The target is a helix-turn-helix conjugative transposon-like domain-containing protein from Bacillota.

Target sequence: MSELYQLIREVQDGNDSSLIKFIHQLEPKVNRLLNQANYNDREDLRQELFLKIFLTAKKYKLDEVPDFEEFHRRIM

Starting antibody Fv, numbered sequentially along each chain: VH: EVQLVESGGGLVQPGGSLRLSCAASGFTFSDYDMHWVRQAPGKGLEWVGALWDDGDTSYNSNLKSRFTISRDTSKNTVYLQMNSLRAEDTAVYYCARQYGLIVLLPFNYWGQGTLVTVSS VL: DIQMTQSPSSLSASVGDRVTITCRASESIKHRLSWYQQKPGKAPKLLIYNADILYSGVPSRFSGSGSGTDFTLTISSLQPEDFATYYCKQGHSRTLTFGQGTKVEIK

Co-folded model of the target and the binder:
Amino acid sequence: MSELYQLIREVQDGNDSSLIKFIHQLEPKVNRLLNQANYNDREDLRQELFLKIFLTAKKYKLDEVPDFEEFHRRIM
Amino acid sequence: EVQLVESGGGLVQPGGSLRLSCAASGFTFSDYDMHWVRQAPGKGLEWVGALWDDGDTSYNSNLKSRFTISRDTSKNTVYLQMNSLRAEDTAVYYCARQYGLIVLLPFNYWGQGTLVTVSS
Amino acid sequence: DIQMTQSPSSLSASVGDRVTITCRASESIKHRLSWYQQKPGKAPKLLIYNADILYSGVPSRFSGSGSGTDFTLTISSLQPEDFATYYCKQGHSRTLTFGQGTKVEIK
């Protein structure tokens, strides 16, 4: 809970290494979504999902304690 | 602090060769895509090519046969080797940084540029 | 390669004017467009990415819109520091392309 809060806060502050770390924590869910796509579309979808993760993190309201399930619901 | 500093520009005769350098600091070089962009005097921006974070390259189709992008990770430096130079290659050459993880993000850092003049 | 065509090539405007610049792609680039500002003798600066997202530190009078092939940069009330050349860039393909530029001049 507080680790996720700190990562999102750092992403909002423009911390590049925190963005990479944040995306890696979401990667198992991203990989499951990628496996559902046609092979030829997977890298394009990966890039769209990473962008959506970044934009969702930038907009996330930190007065709520985030969790990965809630965050995934917002990017879905 | 992120910094990109181009160097190696100068006067060269047509048919000659020149190698430009872009020295990078303030970030983990191998996590990013690096781009070369040029601008002829009084003209617009023209993308030259990219060195992707995995080491692969892509080029402007009109320049592909004459220009090569490479890196030296130990020096945090990307290079542009330009061969068989022509007058139309006269330009300021910029390097620019893009996230390697999210290639849909833009060029958020640019160098100051280095001038290449191709003239007899 | 994807061609990016800006309109107009140049314009003259007064301080306080609303300025609109368009960029058209030769094929759909989804929302994968960015806008850059360049002043003489300087490197370009990022203004807008993903078609409509304002980069950090960029004044709110700048806005972007569009998707697919047609995109717009708007300056709601032109300021003296906004006299510059503006470029769009597509990041959809592995061979990136810029528009030819739009020069905004003082009237």
């Amino acid at each position: 809970m507080s680790e996720l809060y700190q990562l999102i806060r750092e992403v909002q502050d423009g911390n590049d290494s925190s963005l990479i770390k944040f995306i890696h924590q979401l990667e198992p869910k991203v990989n499951r979504l990628l496996n559902q796509a046609n092979y030829n579309d997977r890298e394009d979808l990966r890039q769209e999902l990473f962008l959506k993760i970044f934009l969702t993190a930038k907009k996330y309201k930190l007065d709520e304690v985030p969790d990965f399930e809630e965050f995934h619901r917002r990017i879905m | 602090e992120v910094q990109l500093v181009e160097s190696g520009g100068g006067l060269v005769q047509p048919g000659g060769s020149l190698r430009l350098s872009c020295a990078a600091s303030g970030f983990t070089f191998s996590d990013y895509d690096m781009h070369w962009v040029r601008q002829a005097p009084g003209k617009g921006l023209e993308w030259v090519g990219a060195l992707w974070d995995d080491g692969d390259t892509s080029y402007n189709s009109n320049l592909k046969s004459r220009f090569t992008i490479s890196r030296d990770t130990s020096k945090n430096t990307v290079y542009l080797q330009m061969n068989s130079l022509r007058a139309e290659d006269t330009a300021v050459y910029y390097c620019a940084r893009q996230y390697g993880l999210i290639v849909l993000l833009p060029f958020n850092y640019w160098g100051q540029g280095t001038l290449v003049t191709v003239s007899s | 390669d994807i061609q990016m065509t800006q309109s107009p090539s140049s314009l003259s405007a007064s301080v306080g004017d609303r300025v609109t610049i368009t960029c058209r792609a030769s094929e759909s680039i989804k929302h994968r467009l960015s806008w850059y500002q360049q002043k003489p003798g300087k490197a370009p600066k990022l203004l807008i990415y993903n078609a409509d997202i304002l980069y950090s530190g960029v004044p709110s009078r700048f806005s972007g819109s569009g998707s697919g092939t047609d995109f717009t940069l708007t300056i709601s009330s032109l300021q003296p520091e906004d006299f510059a050349t503006y470029y769009c860039k597509q990041g959809h393909s592995r061979t990136l392309t810029f528009g030819q530029g739009t020069k905004v001049e003082i009237k």

All structures and outcomes here are computer predictions, and none has been checked by experiment.

The first design pairs VH I102A with VH N108K and ranks far worse than the start. VH Ile102, in CDR-H3, lies against the target's Ile23, Phe50, Leu51 and Phe54, while VH Asn108 has no lasting contact. The variant cannot be placed reliably on the target. Alanine probably leaves that hydrophobic patch underfilled, though this pair cannot separate the two effects.

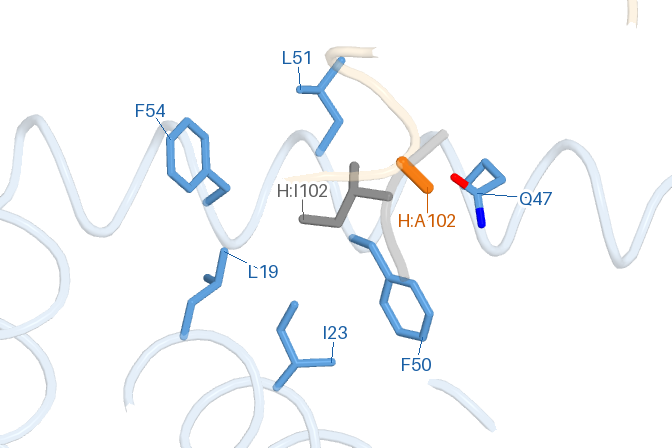
VH I102A, overlaid on the earlier pose, is shown near target Ile23, Phe50, Leu51 and Phe54, with the old side chain gray, the new one orange and target residues blue. In every panel, a dashed line is a polar contact in that particular model; a bond that most other predictions lack is treated as absent in the text.

VL Y49D brings a large predicted loss. This framework tyrosine rests on the target's Phe54 and Leu55, and with aspartate the model finds no convincing complex. A short, charged side chain is likely a poor substitute for a ring against nonpolar neighbors.

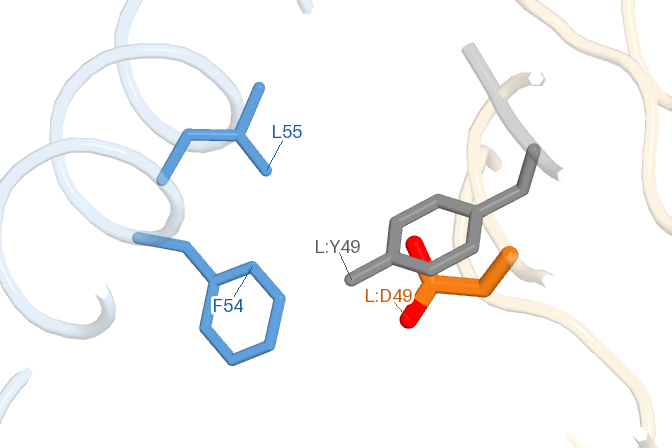
VL Y49D is shown with target Phe54 and Leu55.

VH Y99R is expected to reduce affinity sharply. VH Tyr99 hydrogen-bonds to the target's Asp16 and packs against Asp16 and Leu19. Arginine could in principle pair with the aspartate, yet the placement becomes uncertain, suggesting that the ring matters more here than added charge.

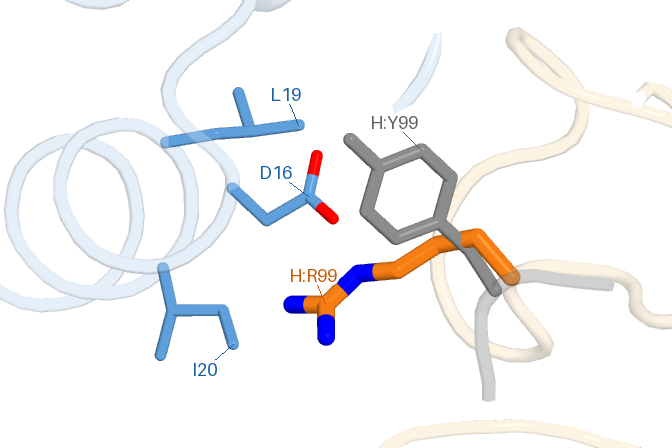
VH Y99R, overlaid on the earlier pose, is shown with target Asp16, Leu19 and Ile20.

Combining VH L101S with VL Y49D also ranks far worse, leaving no dependable pose. VH Leu101 covers the target's Ile20, Ile23 and Phe50, and its backbone hydrogen-bonds to Gln47. Serine offers little nonpolar surface, but VL Y49D is damaging enough alone that the serine's own cost is unknown.

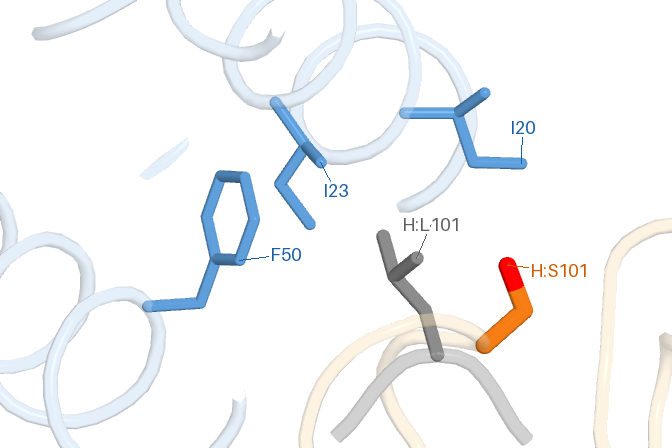
VH L101S is shown with target Ile20, Ile23 and Phe50.

With VL N50F, the predicted loss is again large. VL Asn50, in CDR-L2, only grazes the target's Leu51 and Leu55. Phenylalanine might seem suited to those leucines, but the complex is no longer modelled with confidence. Perhaps there is too little room for a ring.

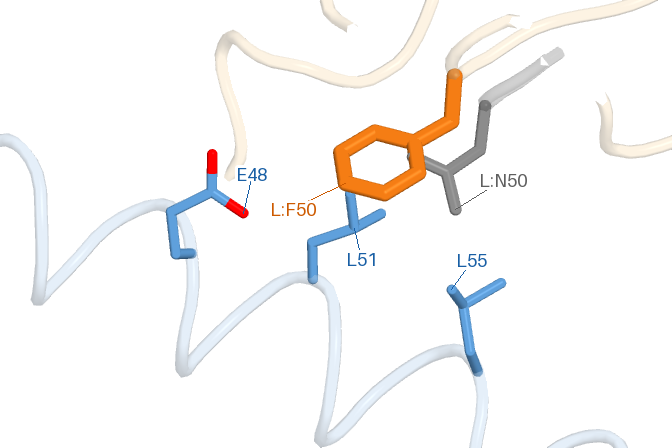
VL N50F is shown with target Glu48, Leu51 and Leu55.

VH I102G together with VL K30R ranks far worse, and the antibody finds no settled position. Glycine removes the side chain that fills the target's hydrophobic patch and may loosen the loop. Arginine keeps the charge that VL Lys30 uses in a salt bridge to the target's Asp44, so glycine is the likelier cause.

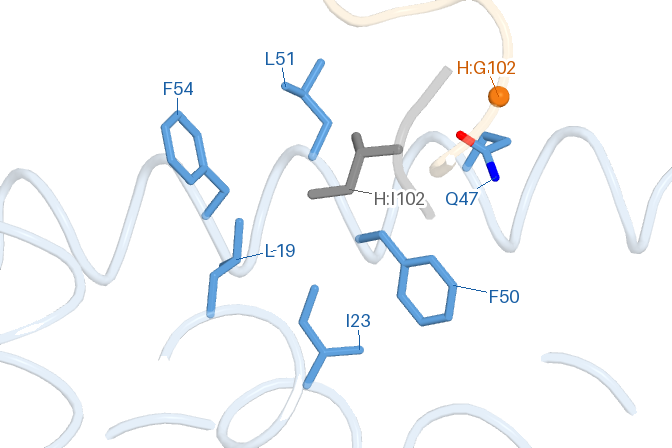
VH I102G, overlaid on the earlier pose, is shown with target Ile23, Phe50, Leu51 and Phe54.

The design carrying VH Y32I and VH V103I ranks worse. VH Tyr32, in CDR-H1, touches and hydrogen-bonds to the target's Asp16, while VH Val103 meets the target's Gln47 through packing and a backbone hydrogen bond. Isoleucine cannot replace the tyrosine's hydroxyl, but the pose is too uncertain to confirm that explanation. The start remains the best design so far.

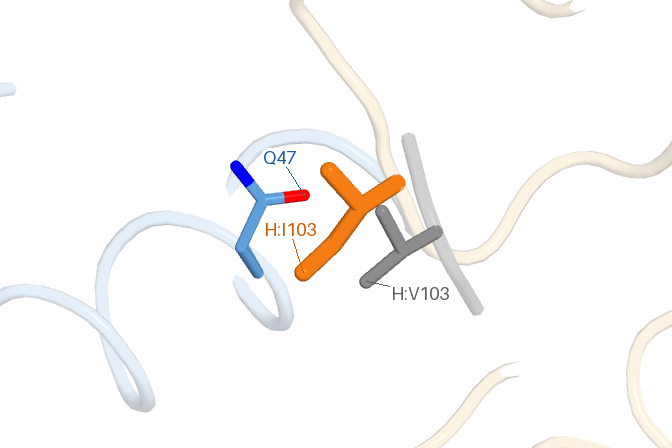
VH V103I is shown with target Gln47.

Pairing VH V103I with VH N108K gives a predicted gain. VH Ile103 preserves the valine's contacts with the target's Gln47. Unlike the asparagine, VH Lys108 reaches the target, forming a salt bridge with Asp16 and a hydrogen bond to the Gly14 backbone. Meanwhile VH Tyr32 trades its hydrogen bond to Asp16 for packing on the target's Ile20. The added charge plausibly helps, though neither replacement is isolated. Both are carried forward, and their tolerance here points to VH I102A and VH Y32I as the trouble in the earlier pairs.

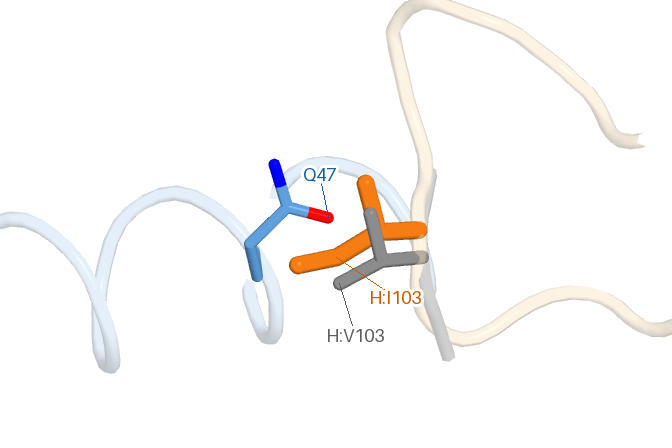
VH V103I is shown beside target Gln47.

Against this new best design so far, VH L101Y with VH Y109L ranks worse. VH Leu101 now contacts the target's Ile20, Ile23 and His24. Tyrosine keeps the backbone bond to Gln47 and adds a hydrogen bond to His24, but loses Ile23. At VH 109, leucine gives up the tyrosine's faint contact with the target's Asp16. The new hydrogen bond may not repay the lost packing, although either replacement could be responsible.

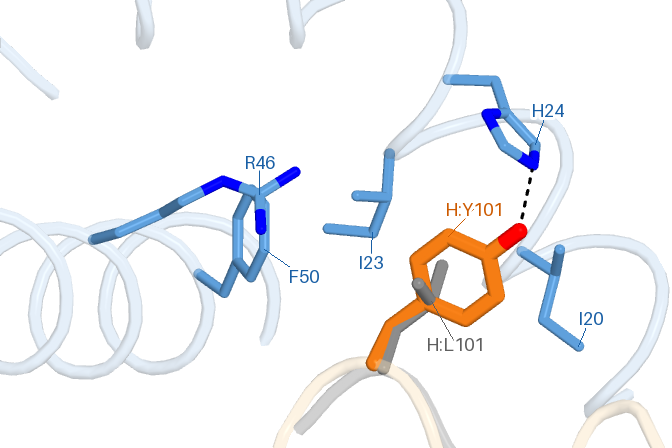
VH L101Y is shown with target Ile20, Ile23, His24, Arg46 and Phe50.

VH K108S plus VL H31R is expected to reduce affinity. Serine loses the lysine's links to the target's Gly14 and Asp16, and arginine fails to keep the hydrogen bond from VL His31 to the target's Glu48. Elsewhere, VL Asn50 gains packing on the target's Leu51 and VH Tyr32 leaves Ile20. Both replacements remove polar contacts, so both may contribute.

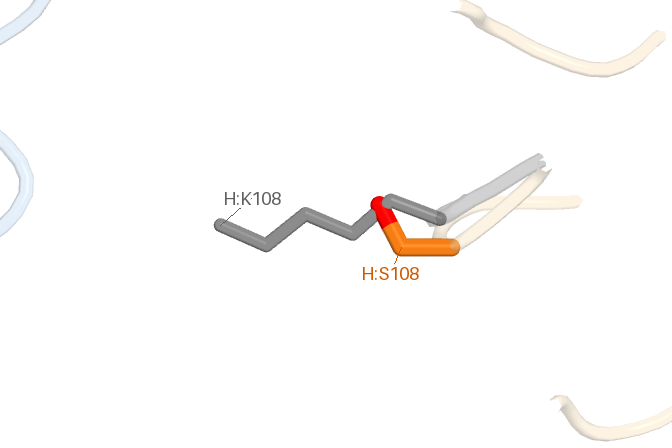
VH K108S is shown with the old binder overlaid on the new pose and no target residue close enough to draw.

On its own, VH I102A produces a large predicted loss. In the best design so far, this isoleucine sits among the target's Leu19, Ile23, Phe50 and Leu51, and alanine leaves no credible pose. The position evidently needs more than a methyl group, most likely to fill the space between these nonpolar residues.

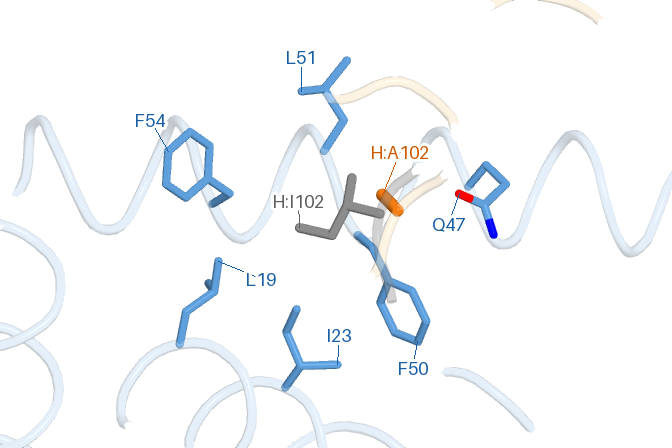
VH I102A is shown with target Leu19, Ile23, Phe50 and Leu51.

VL R32Q with VL Y49F ranks far worse, and the arrangement of the complex becomes unclear. VL Arg32, in CDR-L1, forms salt bridges with the target's Asp44 and Glu48, which neutral glutamine cannot do. Phenylalanine retains the ring that VL Tyr49 lays on the target's Phe54. Lost charge is the more obvious explanation, but the missing hydroxyl could matter too.

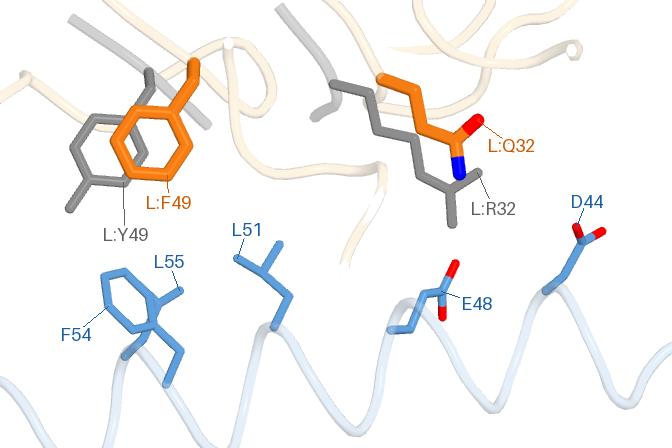
VL R32Q and VL Y49F are shown with target Asp44, Glu48, Leu51, Phe54 and Leu55.

VL K30R and VL I53E together are expected to enhance affinity. VL Lys30 pairs only with the target's Asp44, whereas arginine, with its broader charged group, also bridges to and packs against Glu48. In CDR-L2, VL Glu53 keeps the isoleucine's contact with the target's Leu55 and adds a salt bridge to Lys59. Each matches a nearby charge, so the credit cannot be divided. Both join the best design so far.

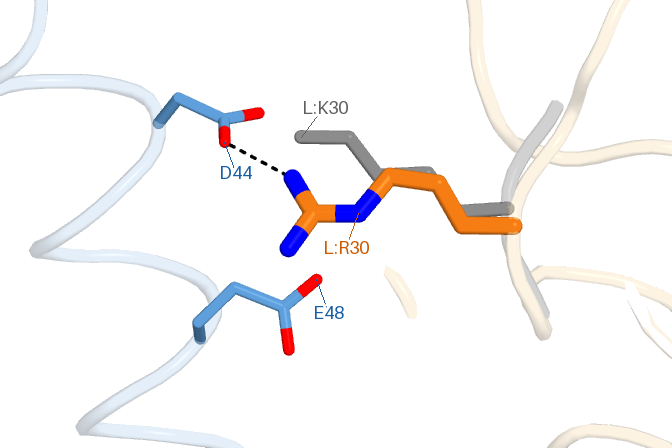
VL K30R is shown with target Asp44 and Glu48.

A large predicted loss follows from VH L105F with VL N50R. VH Leu105 fits against the target's Leu51 and Phe54, and VL Asn50 skims Leu51 and Leu55. The variant has no trustworthy pose. Both new side chains are bulkier and may crowd the area around Leu51, which would agree with the result for VL N50F.

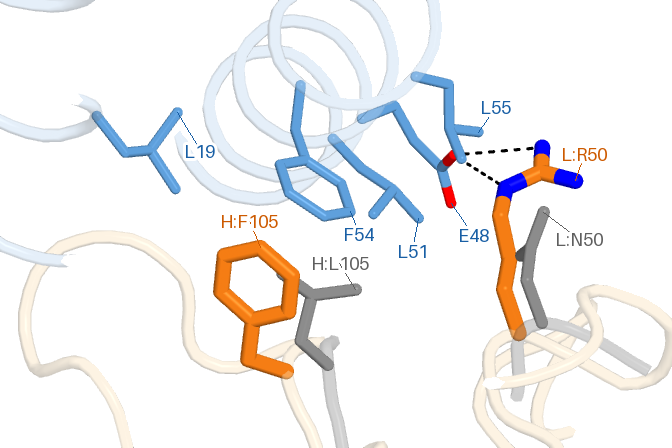
VH L105F and VL N50R are shown with target Leu19, Glu48, Leu51, Phe54 and Leu55.

VH Y99F ranks better and is kept. In the preceding best model, VH Tyr99 leans on the target's Phe54 and no longer hydrogen-bonds to Asp16. Phenylalanine instead packs against Asp16, Leu19 and Ile20. VH Tyr32 exchanges its Ile20 contact for the hydrogen bond to Asp16, and VH Leu101 regains the target's Phe50, while VH Lys108 loses its links to Gly14 and Asp16. Dropping the hydroxyl seems to let the ring settle better, and the lysine's contacts appear dispensable in this setting.

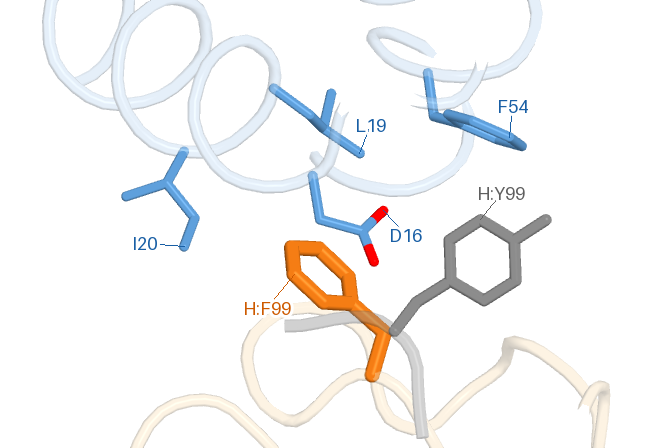
VH Y99F is shown with target Asp16, Leu19, Ile20 and Phe54.

The best design overall carries VH Y99F, V103I and N108K with VL K30R and I53E. It ranks far better than the start, and its interface is predicted with moderate confidence.

Final sequence: VH: EVQLVESGGGLVQPGGSLRLSCAASGFTFSDYDMHWVRQAPGKGLEWVGALWDDGDTSYNSNLKSRFTISRDTSKNTVYLQMNSLRAEDTAVYYCARQFGLIILLPFKYWGQGTLVTVSS VL: DIQMTQSPSSLSASVGDRVTITCRASESIRHRLSWYQQKPGKAPKLLIYNADELYSGVPSRFSGSGSGTDFTLTISSLQPEDFATYYCKQGHSRTLTFGQGTKVEIK

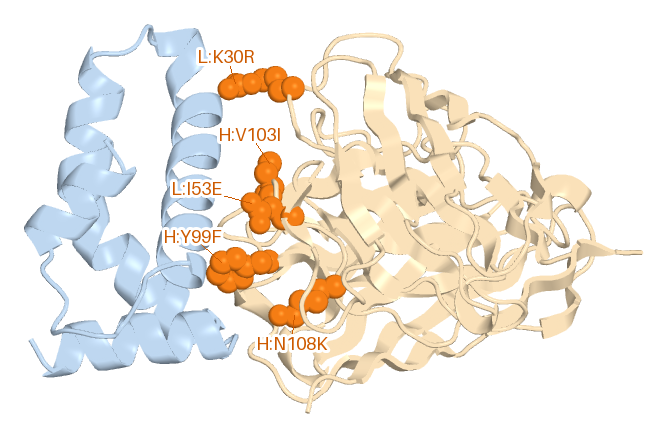
The final complex is shown with the target pale blue, the binder pale orange and side chains that differ from the start as orange spheres.

For this helical target, the predictions favor a hydrophobic CDR-H3 surrounded by matched charges. The core is a phenylalanine at VH 99, leucines at VH 101, 104 and 105, and isoleucine at VH 102, together covering the target's Leu19, Ile20, Ile23, Phe50, Leu51 and Phe54. The backbone at VH 101 and 103 holds the target's Gln47, and VL Tyr49 extends the packing across Phe54 and Leu55.

Around that core, the favored design meets the target's Asp16 with VH Tyr32 and Arg97, its Asp44 and Glu48 with arginines at VL 30 and 32, and its Lys59 with glutamate at VL 53. The clearest things to avoid are a small side chain at VH 102, arginine at VH 99, aspartate at VL 49 and a bulky ring at VL 50. Paired replacements also suggest, less firmly, keeping the charge at VL 32, the tyrosine at VH 32 and the leucines at VH 101 and 105.